User: How does a nanobody grip a site where greasy helix faces, acidic side chains and an exposed strand lie side by side? The target is an HPr-rel-A system PqqD family protein from unclassified Elusimicrobiota.

Target sequence: MADIKHWNLSETGMAFDPQTGESFHLNPAAKAIIERLRRGLPDEQIAAEIAKQFRIDPDRALADVLVFKVEIDIIRSAA

Starting nanobody: QVQLQESGGGLVQAGGSLRLSCAASAALAIIREIGWYRQAPGKERAAAAAAYDDGSTNAADSVKGRFTISRDNAKNTVYLQMNSLKPEDTAVYYCAAELRLITGQTYWGQGTQVTVSS

Backbone model:
Amino acid sequence: MADIKHWNLSETGMAFDPQTGESFHLNPAAKAIIERLRRGLPDEQIAAEIAKQFRIDPDRALADVLVFKVEIDIIRSAA
Amino acid sequence: QVQLQESGGGLVQAGGSLRLSCAASAALAIIREIGWYRQAPGKERAAAAAAYDDGSTNAADSVKGRFTISRDNAKNTVYLQMNSLKPEDTAVYYCAAELRLITGQTYWGQGTQVTVSS
């Protein structure tokens, strides 16, 4: 995960990347995922906590964690 | 950044068919919505058809029954099959995509011209 530790996050899910000046919206699951990633939690623990918090299937929660990490890479990659 | 590359546009006679392609630089599995908008001369850009990550599709009323959207996940490509084309379908067709979890950003292709003559 590149520079998400430096992002400014609001309680409403708005994120600002000071390196690029870009703003993004994180849906509630994405917000919960990034908060735990910044704490250094492993993917499977994040997925378990997300599944419990959002009352979703644990396999779907893990997929969302992995998709989020890919979406971060896409947003951060330059052309 | 999701890069989208359209192809398949051109000149066709009314009643004819074209198939547009949109190749994405990211796996379709991480894209919530990918599809086609079109902009006719002097008009605002309008949605034509979209495919979603749950397998569902949607199409504007003006093209239902004539346009079919499909996807090839292995090639990260979405297709728009356009049948029974009419002169009013003449437009620049843009591929557009939105991610699943990080929202608020629409990624656009450069567009491909479709011209339908009588």

Advisor: It has to cover nonpolar surface while giving partners to the polar groups it buries. Every structure and binding outcome here is computed, not measured.

Numbering runs sequentially along each chain, without an antibody scheme. Edited residues are always the binder's, and the partners they touch are the target's. At the start, the binder's CDR3 loop reaches from target Phe24, His25 and Leu26 on the strand to the helix running from Asp64 to Ile75. Each round edits the incumbent, the best design so far.

User: The first round makes I30L and L101I. In CDR1, Ile30 touches Val67, Val70 and Ile74. In CDR3, Leu101 lies against Asp64, Val67, Phe68 and Glu71. Is the variant predicted to bind tighter or looser?

Advisor: Tighter, so it becomes the incumbent. Ile101 keeps the same partners, while Leu30 loses Ile74. Binder Gln1 gains contacts with target Ile75, Ser77 and Ala79, and binder Thr103 loses a hydrogen bond to His25. A small shift in seating may explain the gain, but neither edit can be credited alone.

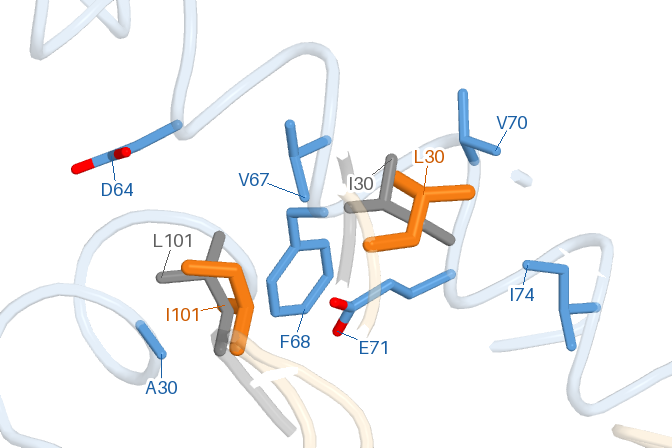
I30L and L101I near target Val67, Phe68, Val70 and Glu71, with old side chains gray, new ones orange and target residues blue. In every panel, a dashed line is a polar contact in that particular model; only those that persist from model to model count as bonds in the text.

User: Leu30 rests on Val67 and Val70, and Tyr107 in CDR3 grazes Ile75. Would L30R with Y107D be worth keeping?

Advisor: No, predicted binding declines sharply, and no reliable complex emerges. Both edits put charge beside nonpolar surface, which probably offers little in exchange for lost water.

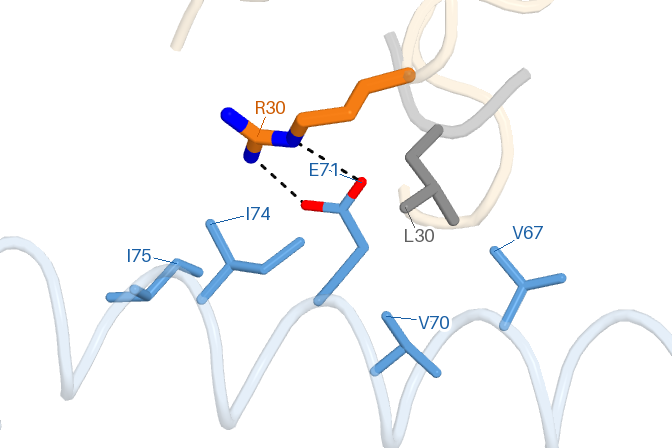
L30R near target Val67, Val70 and Ile74.

User: Arg100 forms a salt bridge with Asp64, and its backbone bonds to Glu71. Thr103 hydrogen-bonds to the backbone of His25. Is R100F with T103A likely to harm binding?

Advisor: Yes, likely very harmful, and the binder's placement becomes uncertain. A rigid ring may fit poorly at 100, or alanine may cover too little of the strand.

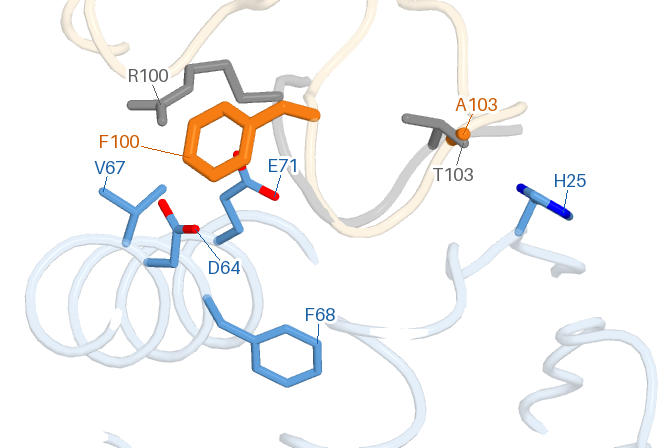
R100F and T103A laid onto the earlier pose, near target His25, Asp64 and Glu71.

User: Leu99 touches Glu71 and Ile75, Arg100 pairs with Asp64, and Gly104 brushes Ser23 and His25. How does L99F with R100F and G104Y fare?

Advisor: Far worse than the incumbent in the prediction, with no trustworthy pose. Three new rings could crowd the loop.

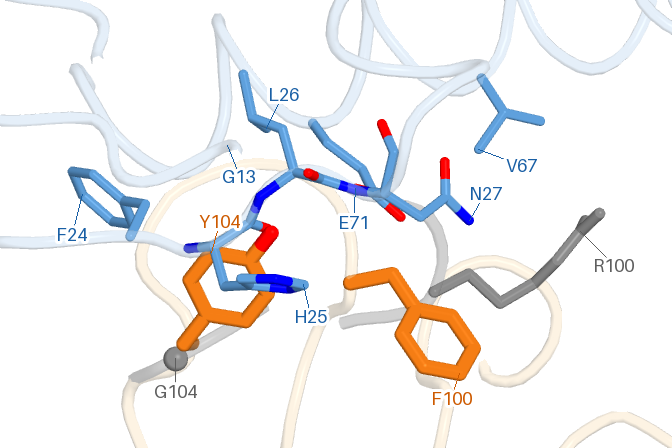
R100F and G104Y laid onto the earlier pose, near target Phe24, His25 and Glu71.

User: L99I changes the leucine on Glu71 and Ile75, and R100Y replaces Asp64's partner. Claim: this variant and the incumbent bind about equally. True or false?

Advisor: False; it is predicted to bind far worse and finds no convincing placement. Branching near the backbone at 99, or a ring at 100, may distort the loop.

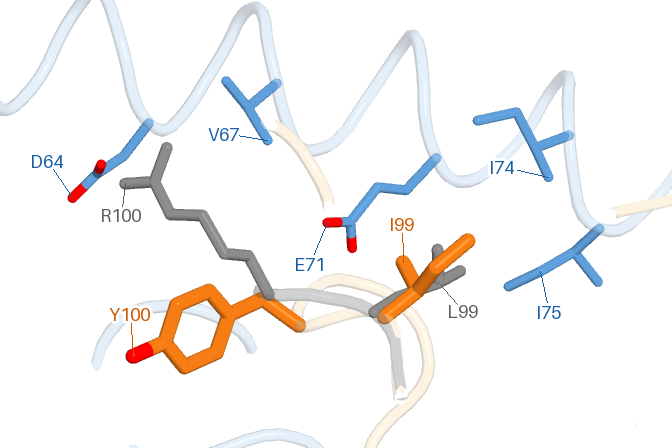
L99I and R100Y laid onto the earlier pose, near target Asp64, Glu71 and Ile75.

User: Ile102 nestles among Phe24, Leu26, Phe68, Glu71, Ile72 and Ile75, while Gly104 skims the strand. True or false: I102L with G104L weakens binding.

Advisor: True, greatly, by the prediction, and the pose is unresolved. Leucine is just as greasy as isoleucine, so pocket shape or the loss of glycine's flexibility may be responsible.

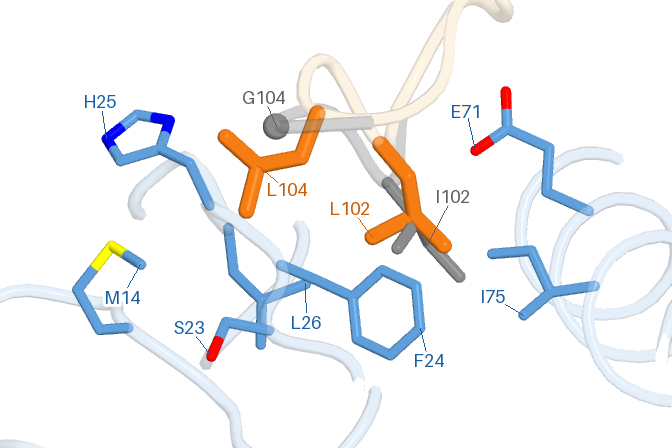
I102L and G104L near target Phe24, His25, Leu26 and Ile75.

User: L99M alters the contact with Glu71 and Ile75, and I102K replaces the isoleucine between strand and helix. Tighter or looser?

Advisor: Much looser, as modelled, without a dependable pose. Burying lysine's charge in a mostly nonpolar pocket is the likelier cost, though methionine may contribute.

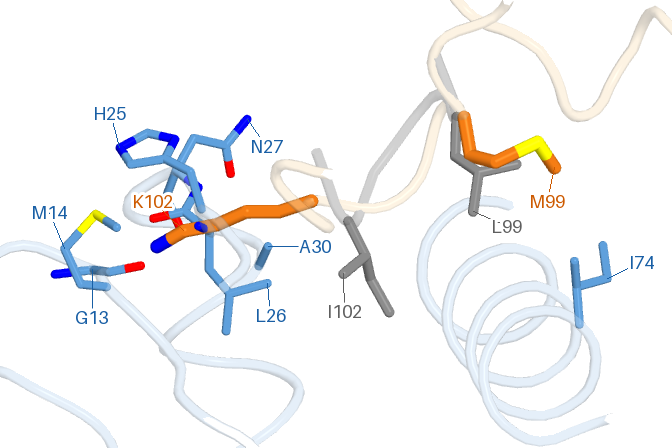
L99M and I102K laid onto the earlier pose, near target His25, Leu26 and Ile74.

User: Thr103 bonds to His25, and Gly104 lightly touches it. Would T103L with G104E be worth adopting?

Advisor: No, expected binding falls steeply, and no clear arrangement forms. Leucine lacks threonine's hydroxyl, and glutamate may restrict a bend that glycine allows.

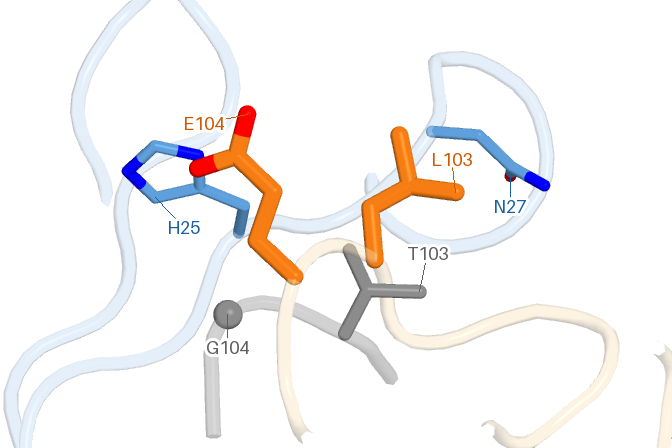
T103L and G104E near target His25 and Asn27.

User: Take L99F and G104Y by themselves, replacing the leucine on Glu71 and Ile75 and the glycine by Ser23 and His25. Are they likely to be harmful?

Advisor: Yes, likely severely, again with no credible pose. The fourth round's predicted loss therefore does not require R100F. At least one of these rings is probably too bulky.

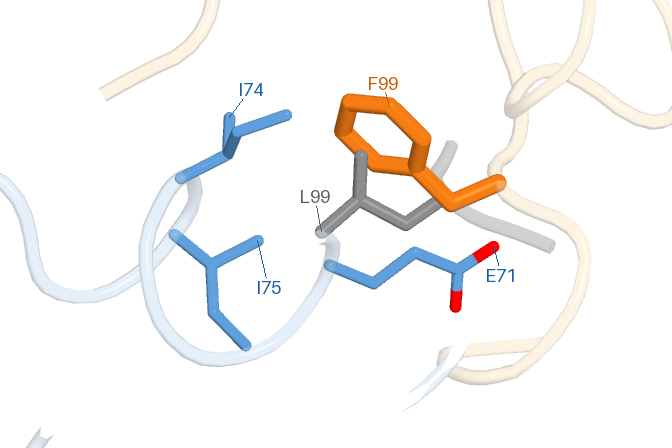
L99F near target Glu71, Ile74 and Ile75.

User: Now combine L99F and G104A, at those same contacts, with I101N, where isoleucine covers Asp64, Val67, Phe68 and Glu71. How does that fare?

Advisor: Far worse by computation, with its placement in doubt. A smaller residue at 104 brings no rescue, but Phe99 remains, and polar asparagine probably suits Val67 and Phe68 poorly.

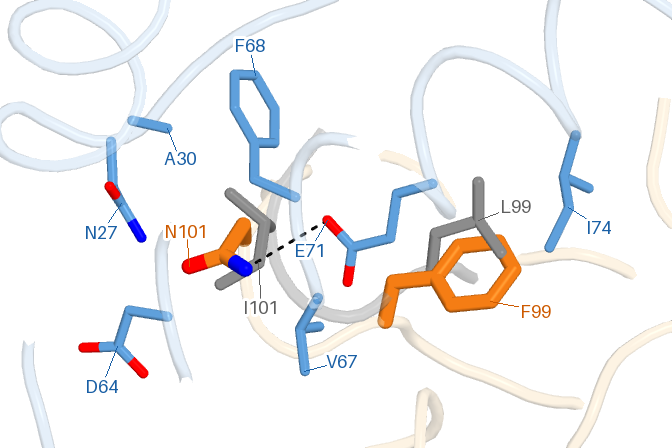
L99F and I101N near target Val67, Phe68 and Glu71.

User: I101F replaces that same helix-covering isoleucine. Q105L replaces a CDR3 glutamine that touches Phe24 and bonds to Ser23's backbone. Claim: binding stays about equal. True or false?

Advisor: True, as predicted, so the incumbent stays. Phe101 adds Ala30 and a backbone bond with Asn27, while Leu105 keeps Phe24 but loses Ser23. With other contacts shifting too, gains and losses may cancel.

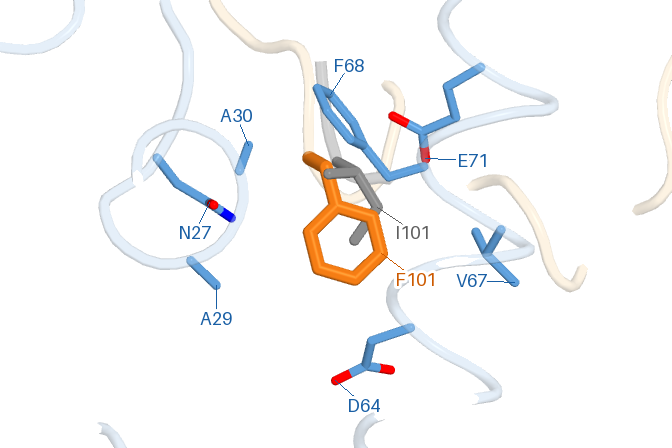
I101F near target Asn27, Ala30, Val67 and Phe68.

User: Arg100 pairs with Asp64, and Tyr107 just reaches Ile75. True or false: R100K with Y107D weakens binding.

Advisor: True, predicted binding is far weaker, and the complex is ill defined. Lysine preserves the charge, so suspicion falls on Y107D, shared with the second round. Tyrosine may support the loop itself, though no variant isolates it.

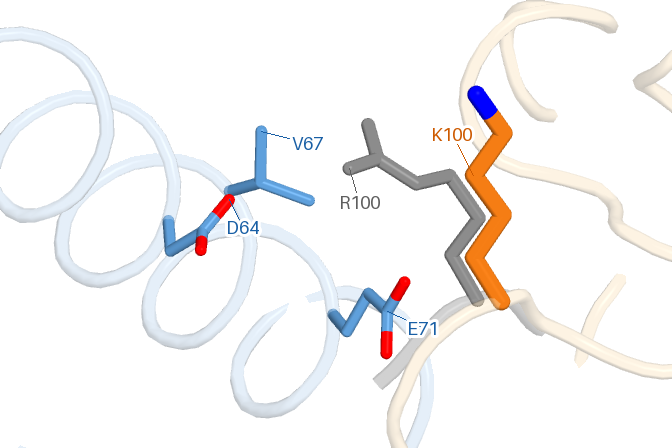
R100K near target Asp64, Val67 and Glu71.

User: Consider N58T, I101M and Q105K. Asn58 in CDR2 has no lasting target contact, Ile101 covers the helix, and Gln105 meets Ser23 and Phe24. Tighter or looser?

Advisor: Predicted tighter, and all three edits enter the incumbent. Met101 keeps the helix contacts, adds Ala29 and Ala30, and bonds backbone to backbone with Asn27. Binder Thr103 regains its bond to His25. Neither Thr58 nor Lys105 holds a steady contact, so flexible methionine filling the space is a plausible, unproven explanation.

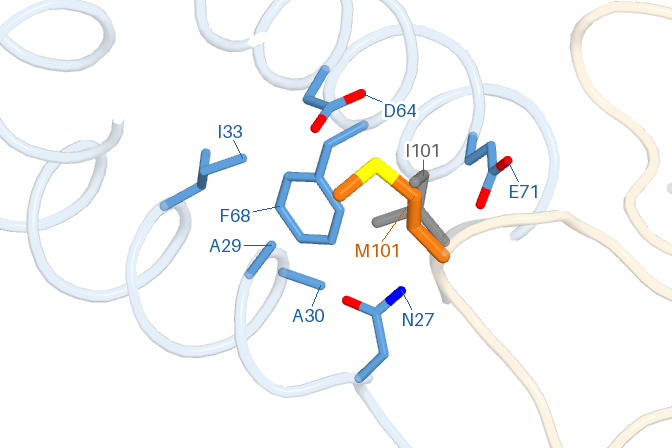
I101M near target Asn27, Ala29, Ala30 and Phe68.

User: Met101 now spans from Asn27 to the helix, and Thr103 bonds to His25. Would M101I with T103N be worth keeping?

Advisor: No, computed binding drops heavily. Ile101 gives up Asn27, Ala29 and Ala30, and Asn103 keeps only the backbone pairing with His25. Binder Lys105 gains a salt bridge with target Glu22, which apparently cannot compensate.

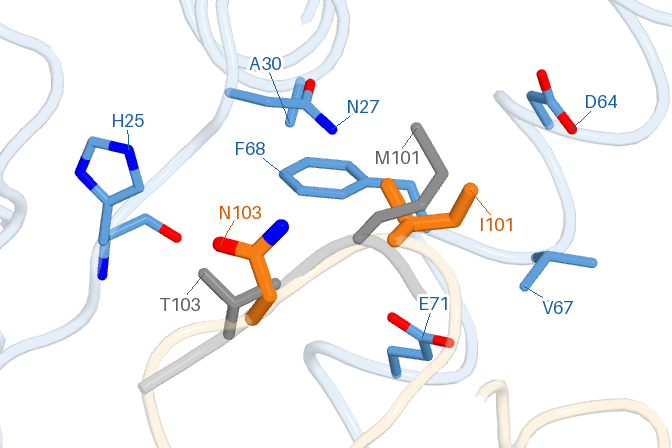
M101I and T103N near target His25, Asn27, Ala30 and Phe68.

User: Arg100 still pairs with Asp64, and Thr103 with His25. Is R100L with T103Y likely to be harmful?

Advisor: No, likely beneficial, and this becomes the incumbent. Leu100 loses the salt bridge but keeps its backbone bond to Glu71. Tyr103 retains the backbone pairing and lies against His25 and Asn27. Binder Leu99 also gains Ile74, and binder Lys105 settles against Glu22. The added packing may outweigh the lost polar bonds. Neither arginine's charge nor threonine's hydroxyl appears essential.

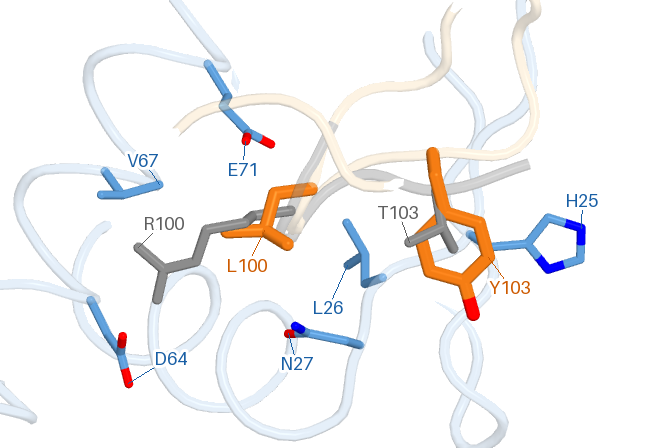
R100L and T103Y near target His25, Asn27, Asp64 and Glu71.

User: Met101 spans from Asn27 to the helix, Ile102 fills its pocket, and Lys105 touches Phe24 and forms a salt bridge with Glu22. How does M101T with I102V and K105Y fare?

Advisor: Much worse in the model, with no settled pose. Two shorter side chains probably leave gaps, and tyrosine cannot make the salt bridge.

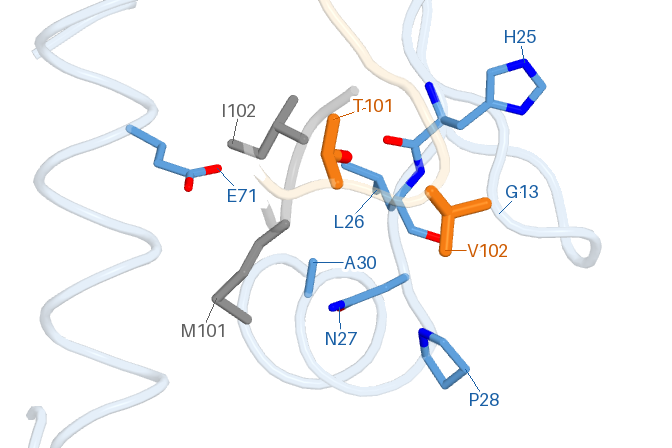
M101T and I102V laid onto the earlier pose, near target Leu26, Asn27, Ala30 and Glu71.

User: Tyr103 rests on His25 and Asn27, and Gly104 grazes His25. Claim: Y103T with G104D binds about as well as the incumbent. True or false?

Advisor: False; it is expected to bind far worse. Thr103 hydrogen-bonds to His25, and Asp104 touches Phe24 and bonds to His25's backbone. However, the ring's packing disappears, and binder Leu99 loses Ile74 and Ile75. Threonine served in earlier incumbents, so aspartate may be pulling the loop off the helix.

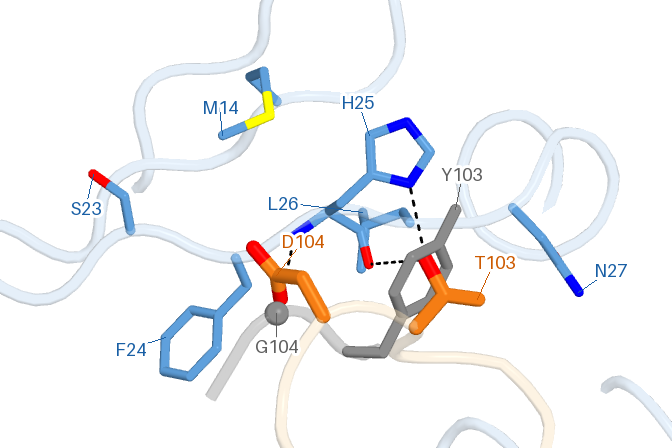
Y103T and G104D near target Phe24, His25 and Asn27.

User: Leu99 touches Glu71, Ile74 and Ile75, Leu100's backbone bonds to Glu71, and Tyr103 covers His25 and Asn27. True or false: L99F with L100T and Y103A weakens binding.

Advisor: True, the predicted loss is large, and no firm pose remains. Alanine removes the ring over the strand, and Phe99 may again crowd the helix.

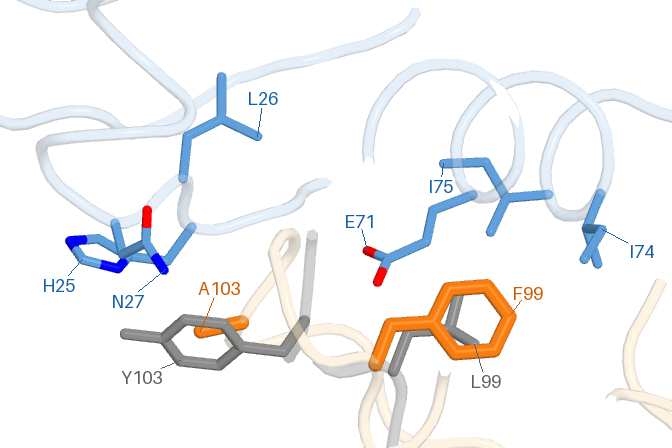
L99F and Y103A near target His25, Asn27, Glu71 and Ile75.

User: Which design is best overall, and what does this target want?

Advisor: The fifteenth round's design has a confidently modelled interface and is predicted to bind far better than the start. It carries I30L, N58T, R100L, L101M, T103Y and Q105K.

Final sequence: QVQLQESGGGLVQAGGSLRLSCAASAALALIREIGWYRQAPGKERAAAAAAYDDGSTTAADSVKGRFTISRDNAKNTVYLQMNSLKPEDTAVYYCAAELLMIYGKTYWGQGTQVTVSS

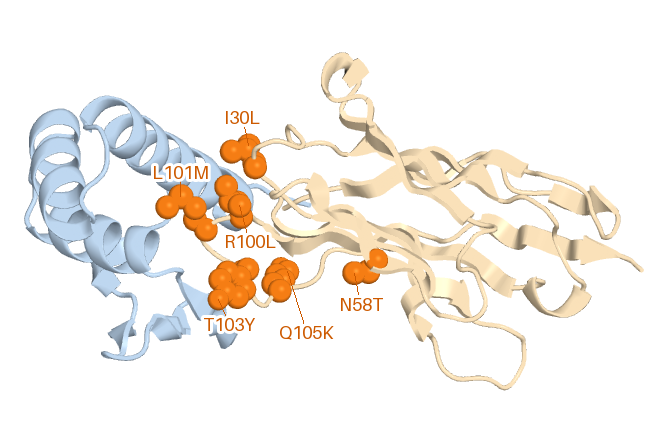
The whole final complex, with the target pale blue, the binder pale orange and side chains that differ from the start as orange spheres.

The predictions favor a largely nonpolar CDR3 whose backbone does much of the polar work. Binder positions 100 to 102 bond to target Glu71, while 101 and 103 pair with the backbones of Asn27 and His25.

Among side chains, they favor isoleucine at 102 for the pocket between strand and helix, and long, flexible methionine at 101. Leucine suits the helix face at 99 and 30, and tyrosine at 103 covers the strand, with leucine accepted at 100. At the edges, binder Lys105 meets target Glu22, and binder Gln1 holds the target's tail.

They disfavor replacing Leu99, Ile102 or Gly104, putting rings at 100, shortening 101 to a polar residue, and adding charge at 30 or 107. These edits all come in combinations, so each individual warning is an inference.